# Side-chain choices in a minibinder against a deazaflavin-dependent oxidoreductase

The target was a deazaflavin-dependent oxidoreductase of the nitroreductase family, from *Candidatus* Binatus sp. Its site combined a hydrophobic loop and helix with neighbouring polar loops and strands. All structures and binding changes described here were computed, and none was measured.

Target sequence: MASKSFKRLRRVGDRQTLRLTHYGRKTGRPYDVTIWYLVDDDRLYLVSANAARNWVRNVKVRPAISLRVGDEVFDGNVRAITDAQEREKVNRLVERKYWFVIPILRLGRLLRLGRFFASIGIIRDNSIAFEVILADD

Starting binder, 77 residues: SELDAIIAAMESLKIMLTSKTEEEAVRKVKKVIKKYKQPVTEKQIRNNVRGVFENPKGMFAEFGDDAKAAGNLKLFQ

Computed backbone of the complex, before any changes:
Amino acid sequence: MASKSFKRLRRVGDRQTLRLTHYGRKTGRPYDVTIWYLVDDDRLYLVSANAARNWVRNVKVRPAISLRVGDEVFDGNVRAITDAQEREKVNRLVERKYWFVIPILRLGRLLRLGRFFASIGIIRDNSIAFEVILADD
Amino acid sequence: SELDAIIAAMESLKIMLTSKTEEEAVRKVKKVIKKYKQPVTEKQIRNNVRGVFENPKGMFAEFGDDAKAAGNLKLFQ
């Protein structure tokens, strides 16, 4: 059964990105970043191909966040996805939603330019996914 | 078919970045998807086109800091 927050998210409609507010792990200062997101089965996911990104490092320490999707703002907390089957589902969602990026990432993997593509995060195992548990409205 | 997916993705990206309107981009990308028989729906096309027009920097955020070192952002002009 979808929460009131999730029903409000559904009314916004499909968007390609959202604006994440995350908090500095040392200072607590707010920072905004525009990132990818995925919605499936009343679940909301955030992903990065590079776990070293500042927003990823921050939400690992301070999981409370805000999201702007369209004109609507949501509060929530992240949890890291560690289950292999759940991670595989998220990976399939990424491939479907951002289909125009995936062939480029595959090309990088096929070329096996390890240090070069590791520097851009495409072929490293340091990718990460989170679920966002939305605060109820 | 893997090569077809790469070509279709690159052509579609160029169209999204160079078209003057969303409607032009959707029309042209639909032709590319059909030509290369890619499993991409019109809804997916419209959503991606809208995203690139509204915020191209955000759509390519995953190529951000590491992409500058690799020059990847130039490939998508």

Each round mutated the baseline, the best binder so far, and mutations were carried forward only where stated.

## Round 1: Asn47Asp, Gly51Ala, Met59Leu

Binder Asn47 and Gly51, in helix 3, grazed target Gln16, while Met59, in helix 4, lay against target Gln16 and Phe100. Predicted binding was weaker. The variant could not be placed reliably, and no single mutation could be blamed.

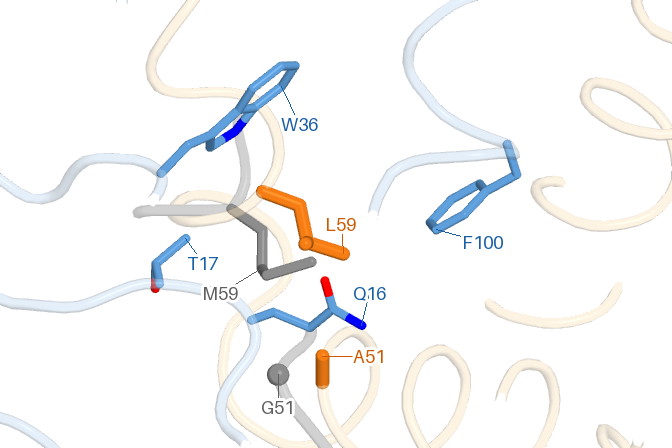
Met59Leu and Gly51Ala near target Gln16, Trp36 and Phe100, with old side chains gray, new ones orange and target residues blue. Each close-up shows one of several predicted models, with close polar atoms joined by dashes; some don't hold up in repeat predictions, and the text doesn't count them.

## Round 2: Val40Ile, Asn55Gln, Glu62Asp

In the binder's loops, Val40 touched target Trp99 and Asn55 grazed target Thr34. Glu62, in helix 4, hydrogen-bonded to target Ser48 and Ala49 and formed a salt bridge with Arg53. Computed binding went down, leaving no dependable pose. The shorter aspartate may have fallen short of those partners, although it was not tested alone.

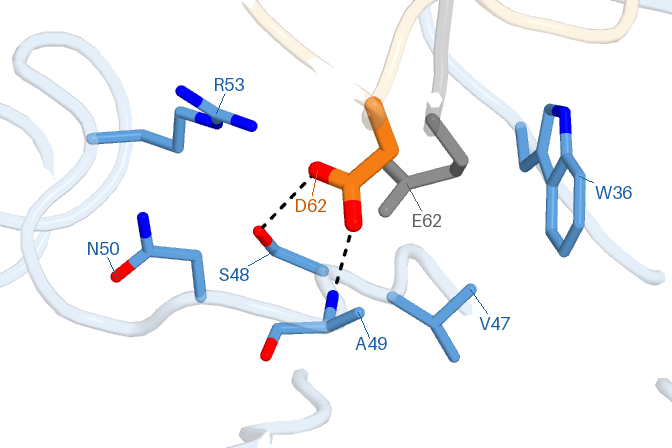
Glu62Asp near target Trp36, Ser48, Ala49 and Arg53.

## Round 3: Asn48Gly, Met59Pro, Gly71Glu

Binder Asn48, in helix 3, and Met59 both contacted target Gln16 and Phe100; Gly71, in helix 5, had no lasting partner. Predicted binding was far stronger, and all three mutations entered the baseline.

Pro59 still rested on target Phe100, Gly48 only grazed it, and Glu71 made no steady contact. Binder Val52 now reached Phe100 too, and Gln44 gained a backbone hydrogen bond to target Trp99, although binder Lys43 lost its salt bridge to target Asp14. Smaller side chains may have allowed closer seating, but the credit belonged to the combination.

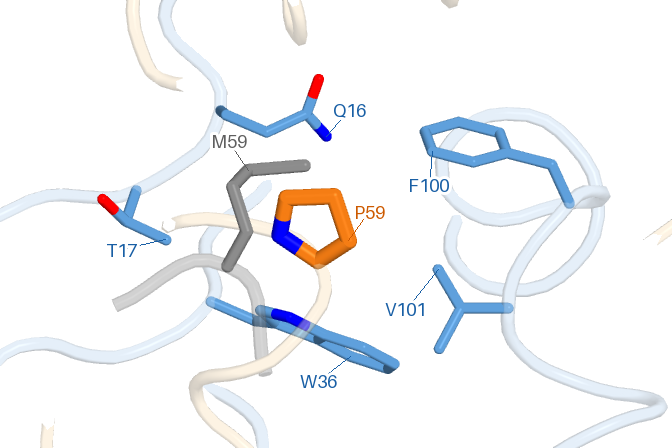
Met59Pro near target Gln16, Trp36 and Phe100.

## Round 4: Ala9Ser

Ala9, in binder helix 1, nestled against target Phe100, Pro103 and Ile104. The mutation was predicted to be neutral. Serine kept the same contacts, probably because it is nearly as small.

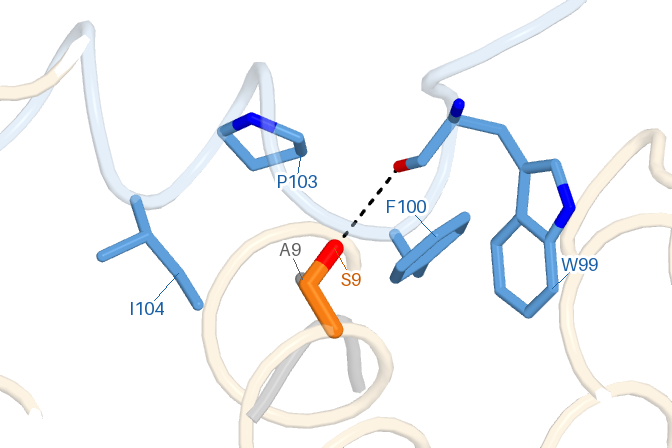
Ala9Ser near target Phe100, Pro103 and Ile104.

## Round 5: Ile45Tyr

Ile45, in binder helix 3, just reached target Trp99. The variant underperformed in silico. Tyrosine lay more fully against that ring, and binder Glu62 gained a backbone hydrogen bond to target Arg53, so the contacts did not explain the loss.

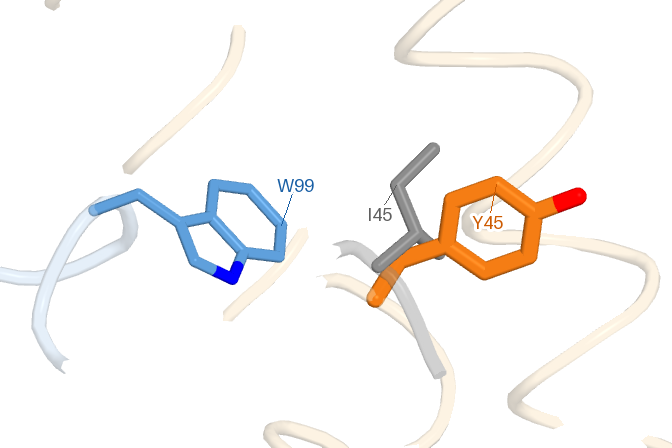
Ile45Tyr beside target Trp99.

## Round 6: Asn55Ile

Binder Asn55 lightly touched target Thr17. Computed binding went down sharply. No reliable pose emerged; a branched, hydrophobic residue may have suited this binder loop poorly.

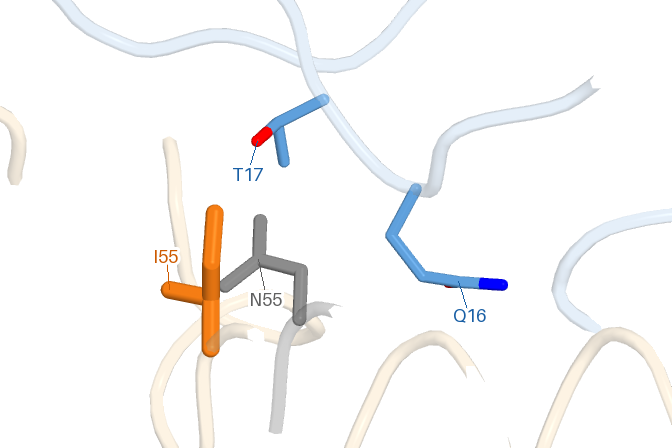
Asn55Ile near target Gln16 and Thr17.

## Round 7: Val29Phe

Val29, in binder helix 2, sat against target Trp99. With phenylalanine, predicted binding was far weaker. The binder's placement became uncertain, perhaps because the larger ring crowded the tryptophan's space.

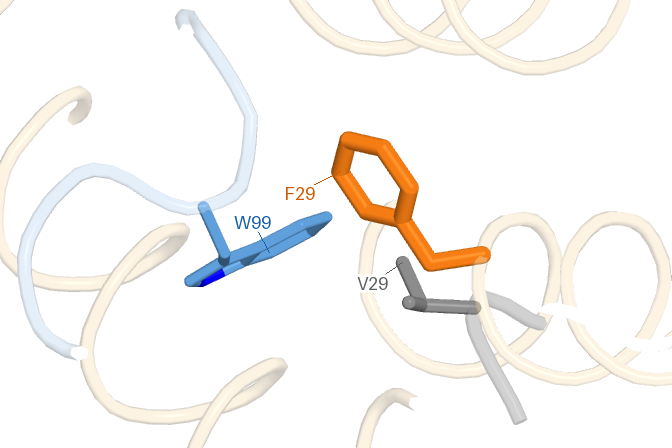
Val29Phe beside target Trp99.

## Round 8: Leu13Glu

Leu13, in binder helix 1, leaned on target Phe100. The mutation was predicted to be deleterious. The binder shifted, bringing its Phe60 onto target Phe100 and Val101, while Glu13 merely brushed target Ile104. The cost of burying a charge in a hydrophobic patch was a likely cause.

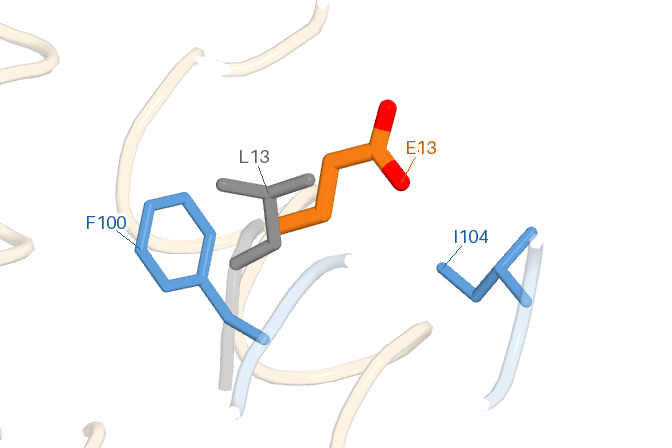
Leu13Glu near target Phe100 and Ile104.

## Round 9: Ala61Met

Ala61, in binder helix 4, touched target Ile35 and made a backbone hydrogen bond to target Arg53. Computed binding was essentially unchanged. Methionine kept that bond and traded Ile35 for target Thr34, apparently an even exchange.

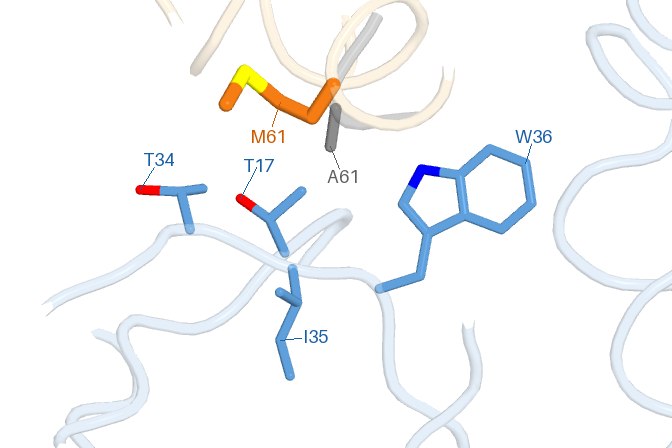
Ala61Met near target Thr34 and Ile35.

## Round 10: Pro59Asp

Binder Pro59 rested on target Phe100. Aspartate underperformed in silico by a wide margin. It held no steady contact, and the binder moved, its Phe76 meeting target Phe116. A carboxylate probably could not replace proline's rigid, nonpolar ring against an aromatic surface.

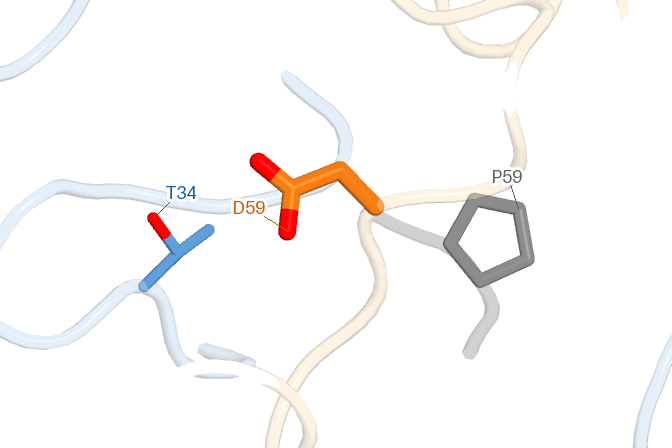
Pro59Asp near target Thr34, with the old binder superimposed on the new pose.

## Round 11: Ala61Val

Binder Ala61 still contacted target Ile35 and Arg53. Computed binding went up, and valine joined the baseline. It lay against target Trp36 instead, while binder Phe76 reached target Ile104. A compact hydrophobic branch may have fitted well beside the tryptophan.

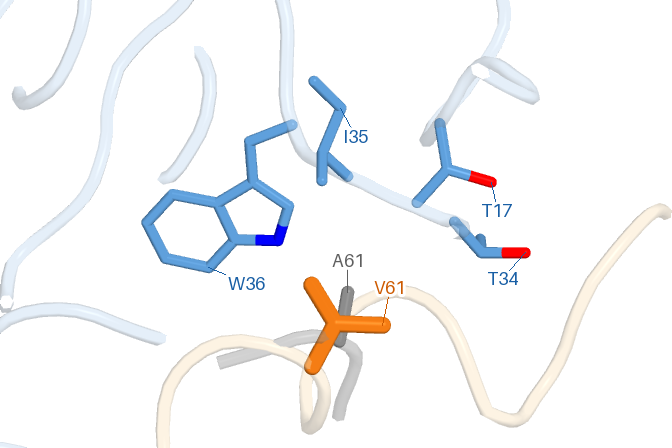
Ala61Val near target Ile35 and Trp36.

## Round 12: Ala9Leu, Val40Leu, Asn47Asp

Binder Ala9 contacted target Phe100, Pro103 and Ile104, Val40 touched target Trp99, and Asn47 hydrogen-bonded to target Asp14. Together, the mutations were predicted to be strongly deleterious.

Both leucines touched target Trp99, but binder Val29 and Ile33 lost it, Leu9 left target Phe100 and Ile104, and Asp47 had no steady partner. Crowding and repulsion from target Asp14 were both plausible but could not be separated.

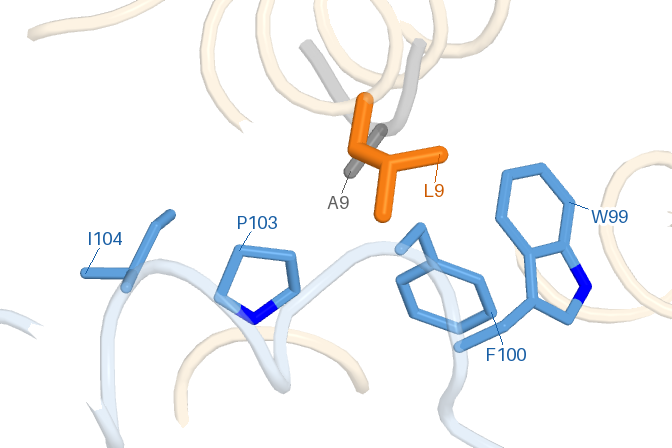
Ala9Leu near target Trp99, Phe100, Pro103 and Ile104.

## Round 13: Glu2Pro, Gln44Ile, Asn72Glu

Binder Gln44, in helix 3, hydrogen-bonded to target Arg96 and Trp99; Glu2 and Asn72, in binder helices 1 and 5, had no lasting contacts. Predicted binding was much weaker. Ile44 still touched target Arg96 but lost both bonds, and the pose shifted. Losing the amide may have mattered, although the other mutations, still without contacts, could have contributed.

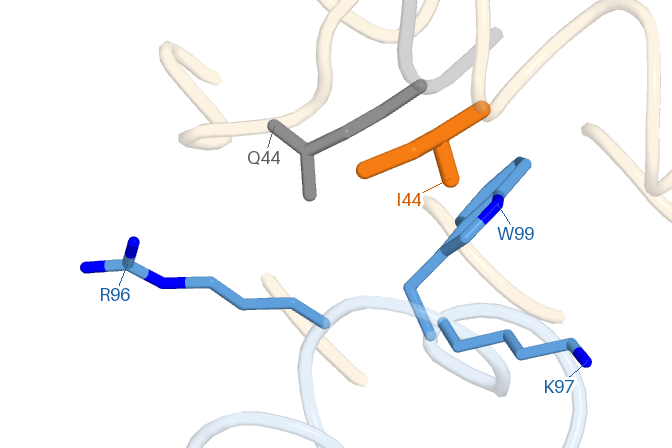
Gln44Ile near target Arg96 and Trp99.

## Round 14: Asn72Tyr

Binder Asn72 had no steady partner on the target. The tyrosine variant outperformed the baseline in silico and replaced it. Tyr72 only brushed target Arg112, and binder Phe76 lost target Ile104. Aromatic rings can pair favorably with arginine, but so faint a contact did not clearly explain the gain.

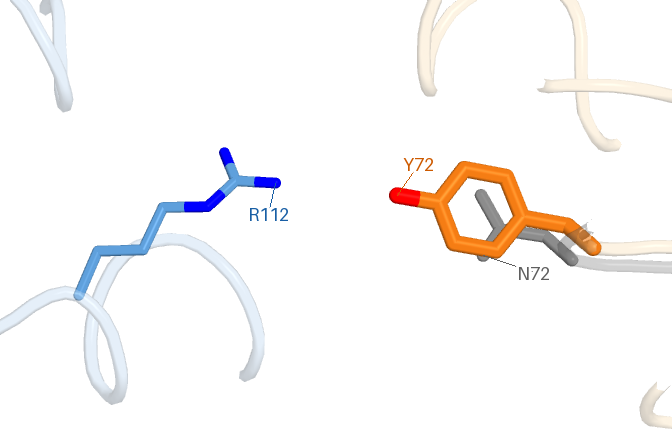
Asn72Tyr beside target Arg112.

## Round 15: Ile6Tyr, Val40Leu, Val52Ala

Ile6, in binder helix 1, touched target Pro103 and Leu107; binder Val40 and Val52 touched target Trp99 and Phe100, respectively. Computed binding went down. Tyr6 met target Ile104 and Leu107, and Leu40 kept its partner. However, binder Ala52 and Leu13 lost target Phe100, and binder Ile33 lost target Trp99, suggesting that the combination loosened the enclosure of both rings.

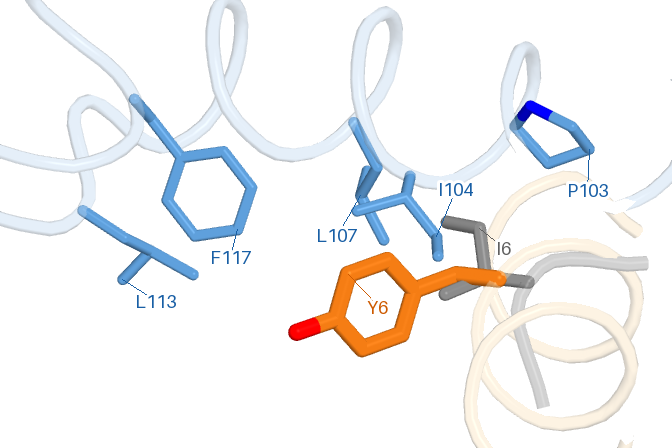
Ile6Tyr near target Pro103, Ile104 and Leu107.

## Round 16: Asn55Ser

Binder Asn55 now hydrogen-bonded to target Thr17. Serine was predicted to be neutral. It only grazed the threonine, so, taken with round 6, a small polar residue seemed to matter more than the bond itself.

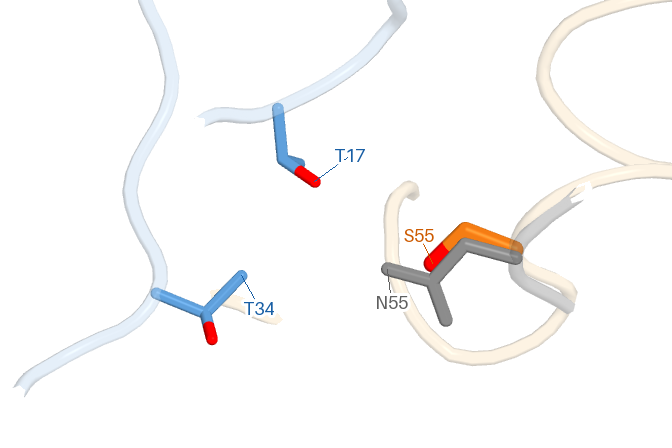
Asn55Ser near target Thr17 and Thr34.

## Round 17: Val61Ala

Binder Val61 lay against target Ile35 and Trp36, with a backbone hydrogen bond to Arg53. Restoring alanine left predicted binding about the same, and valine stayed. Ala61 kept only the bond, while binder Phe63 and Tyr72 reached target Ile120 and Phe116, respectively. These contacts may have compensated, making valine's earlier advantage dependent on context.

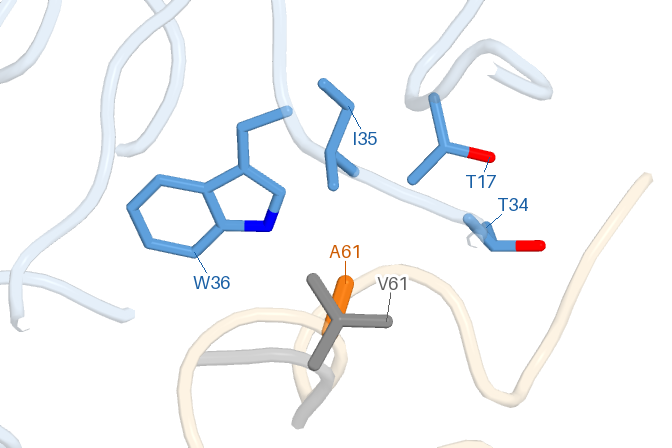
Val61Ala near target Ile35 and Trp36.

## Round 18: Glu62Lys

Binder Glu62 touched target Trp36, hydrogen-bonded to target Ser48 and the Ala49 backbone, and paired with target Arg53. Computed binding went down steeply. Lysine touched target Trp36, Ala49 and Leu105 and made a backbone bond to Arg53, but glutamate's polar links were gone. A positive charge beside arginine probably added to the penalty.

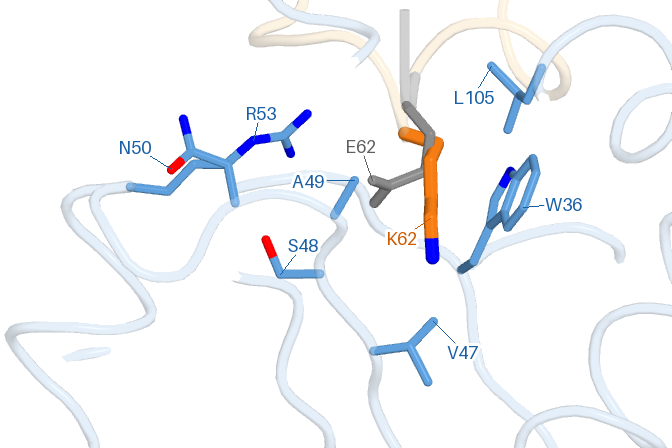
Glu62Lys near target Trp36, Ser48, Ala49 and Arg53.

## The best design and the target's preferences

The best design, from round 14, carried Asn48Gly, Met59Pro, Ala61Val, Gly71Glu and Asn72Tyr. Its predicted binding was far stronger than the starting binder's, and its interface was modelled with confidence.

Final sequence: SELDAIIAAMESLKIMLTSKTEEEAVRKVKKVIKKYKQPVTEKQIRNGVRGVFENPKGPFVEFGDDAKAAEYLKLFQ

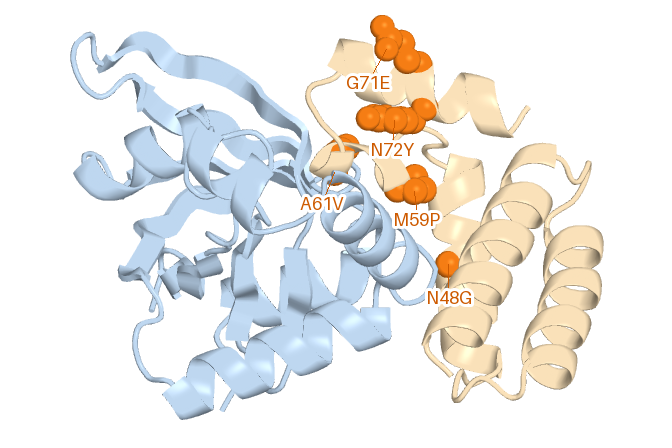
The final complex, with the target pale blue, the binder pale orange and side chains differing from the start as orange spheres.

The predictions favored a close hydrophobic fit around target Trp99, Phe100, Pro103 and Ile104. The binder supplied it with a small residue at position 9, aliphatic side chains at 6, 13, 29, 33, 40 and 52, and proline at 59, whose introduction came together with Gly48 and Glu71. Tyrosine was favored at 72, while position 61 tolerated several nonpolar residues.

Among the binder's polar positions, the predictions favored glutamate at 62, facing target Ser48, Ala49 and Arg53, and asparagine or serine at 55. Support for binder Gln44 and Asn47 came only from combined mutations. The changes to avoid, according to the predictions, were acidic residues at 13 or 59, aromatic bulk at 29 or 45, isoleucine at 55 and charge reversal at 62.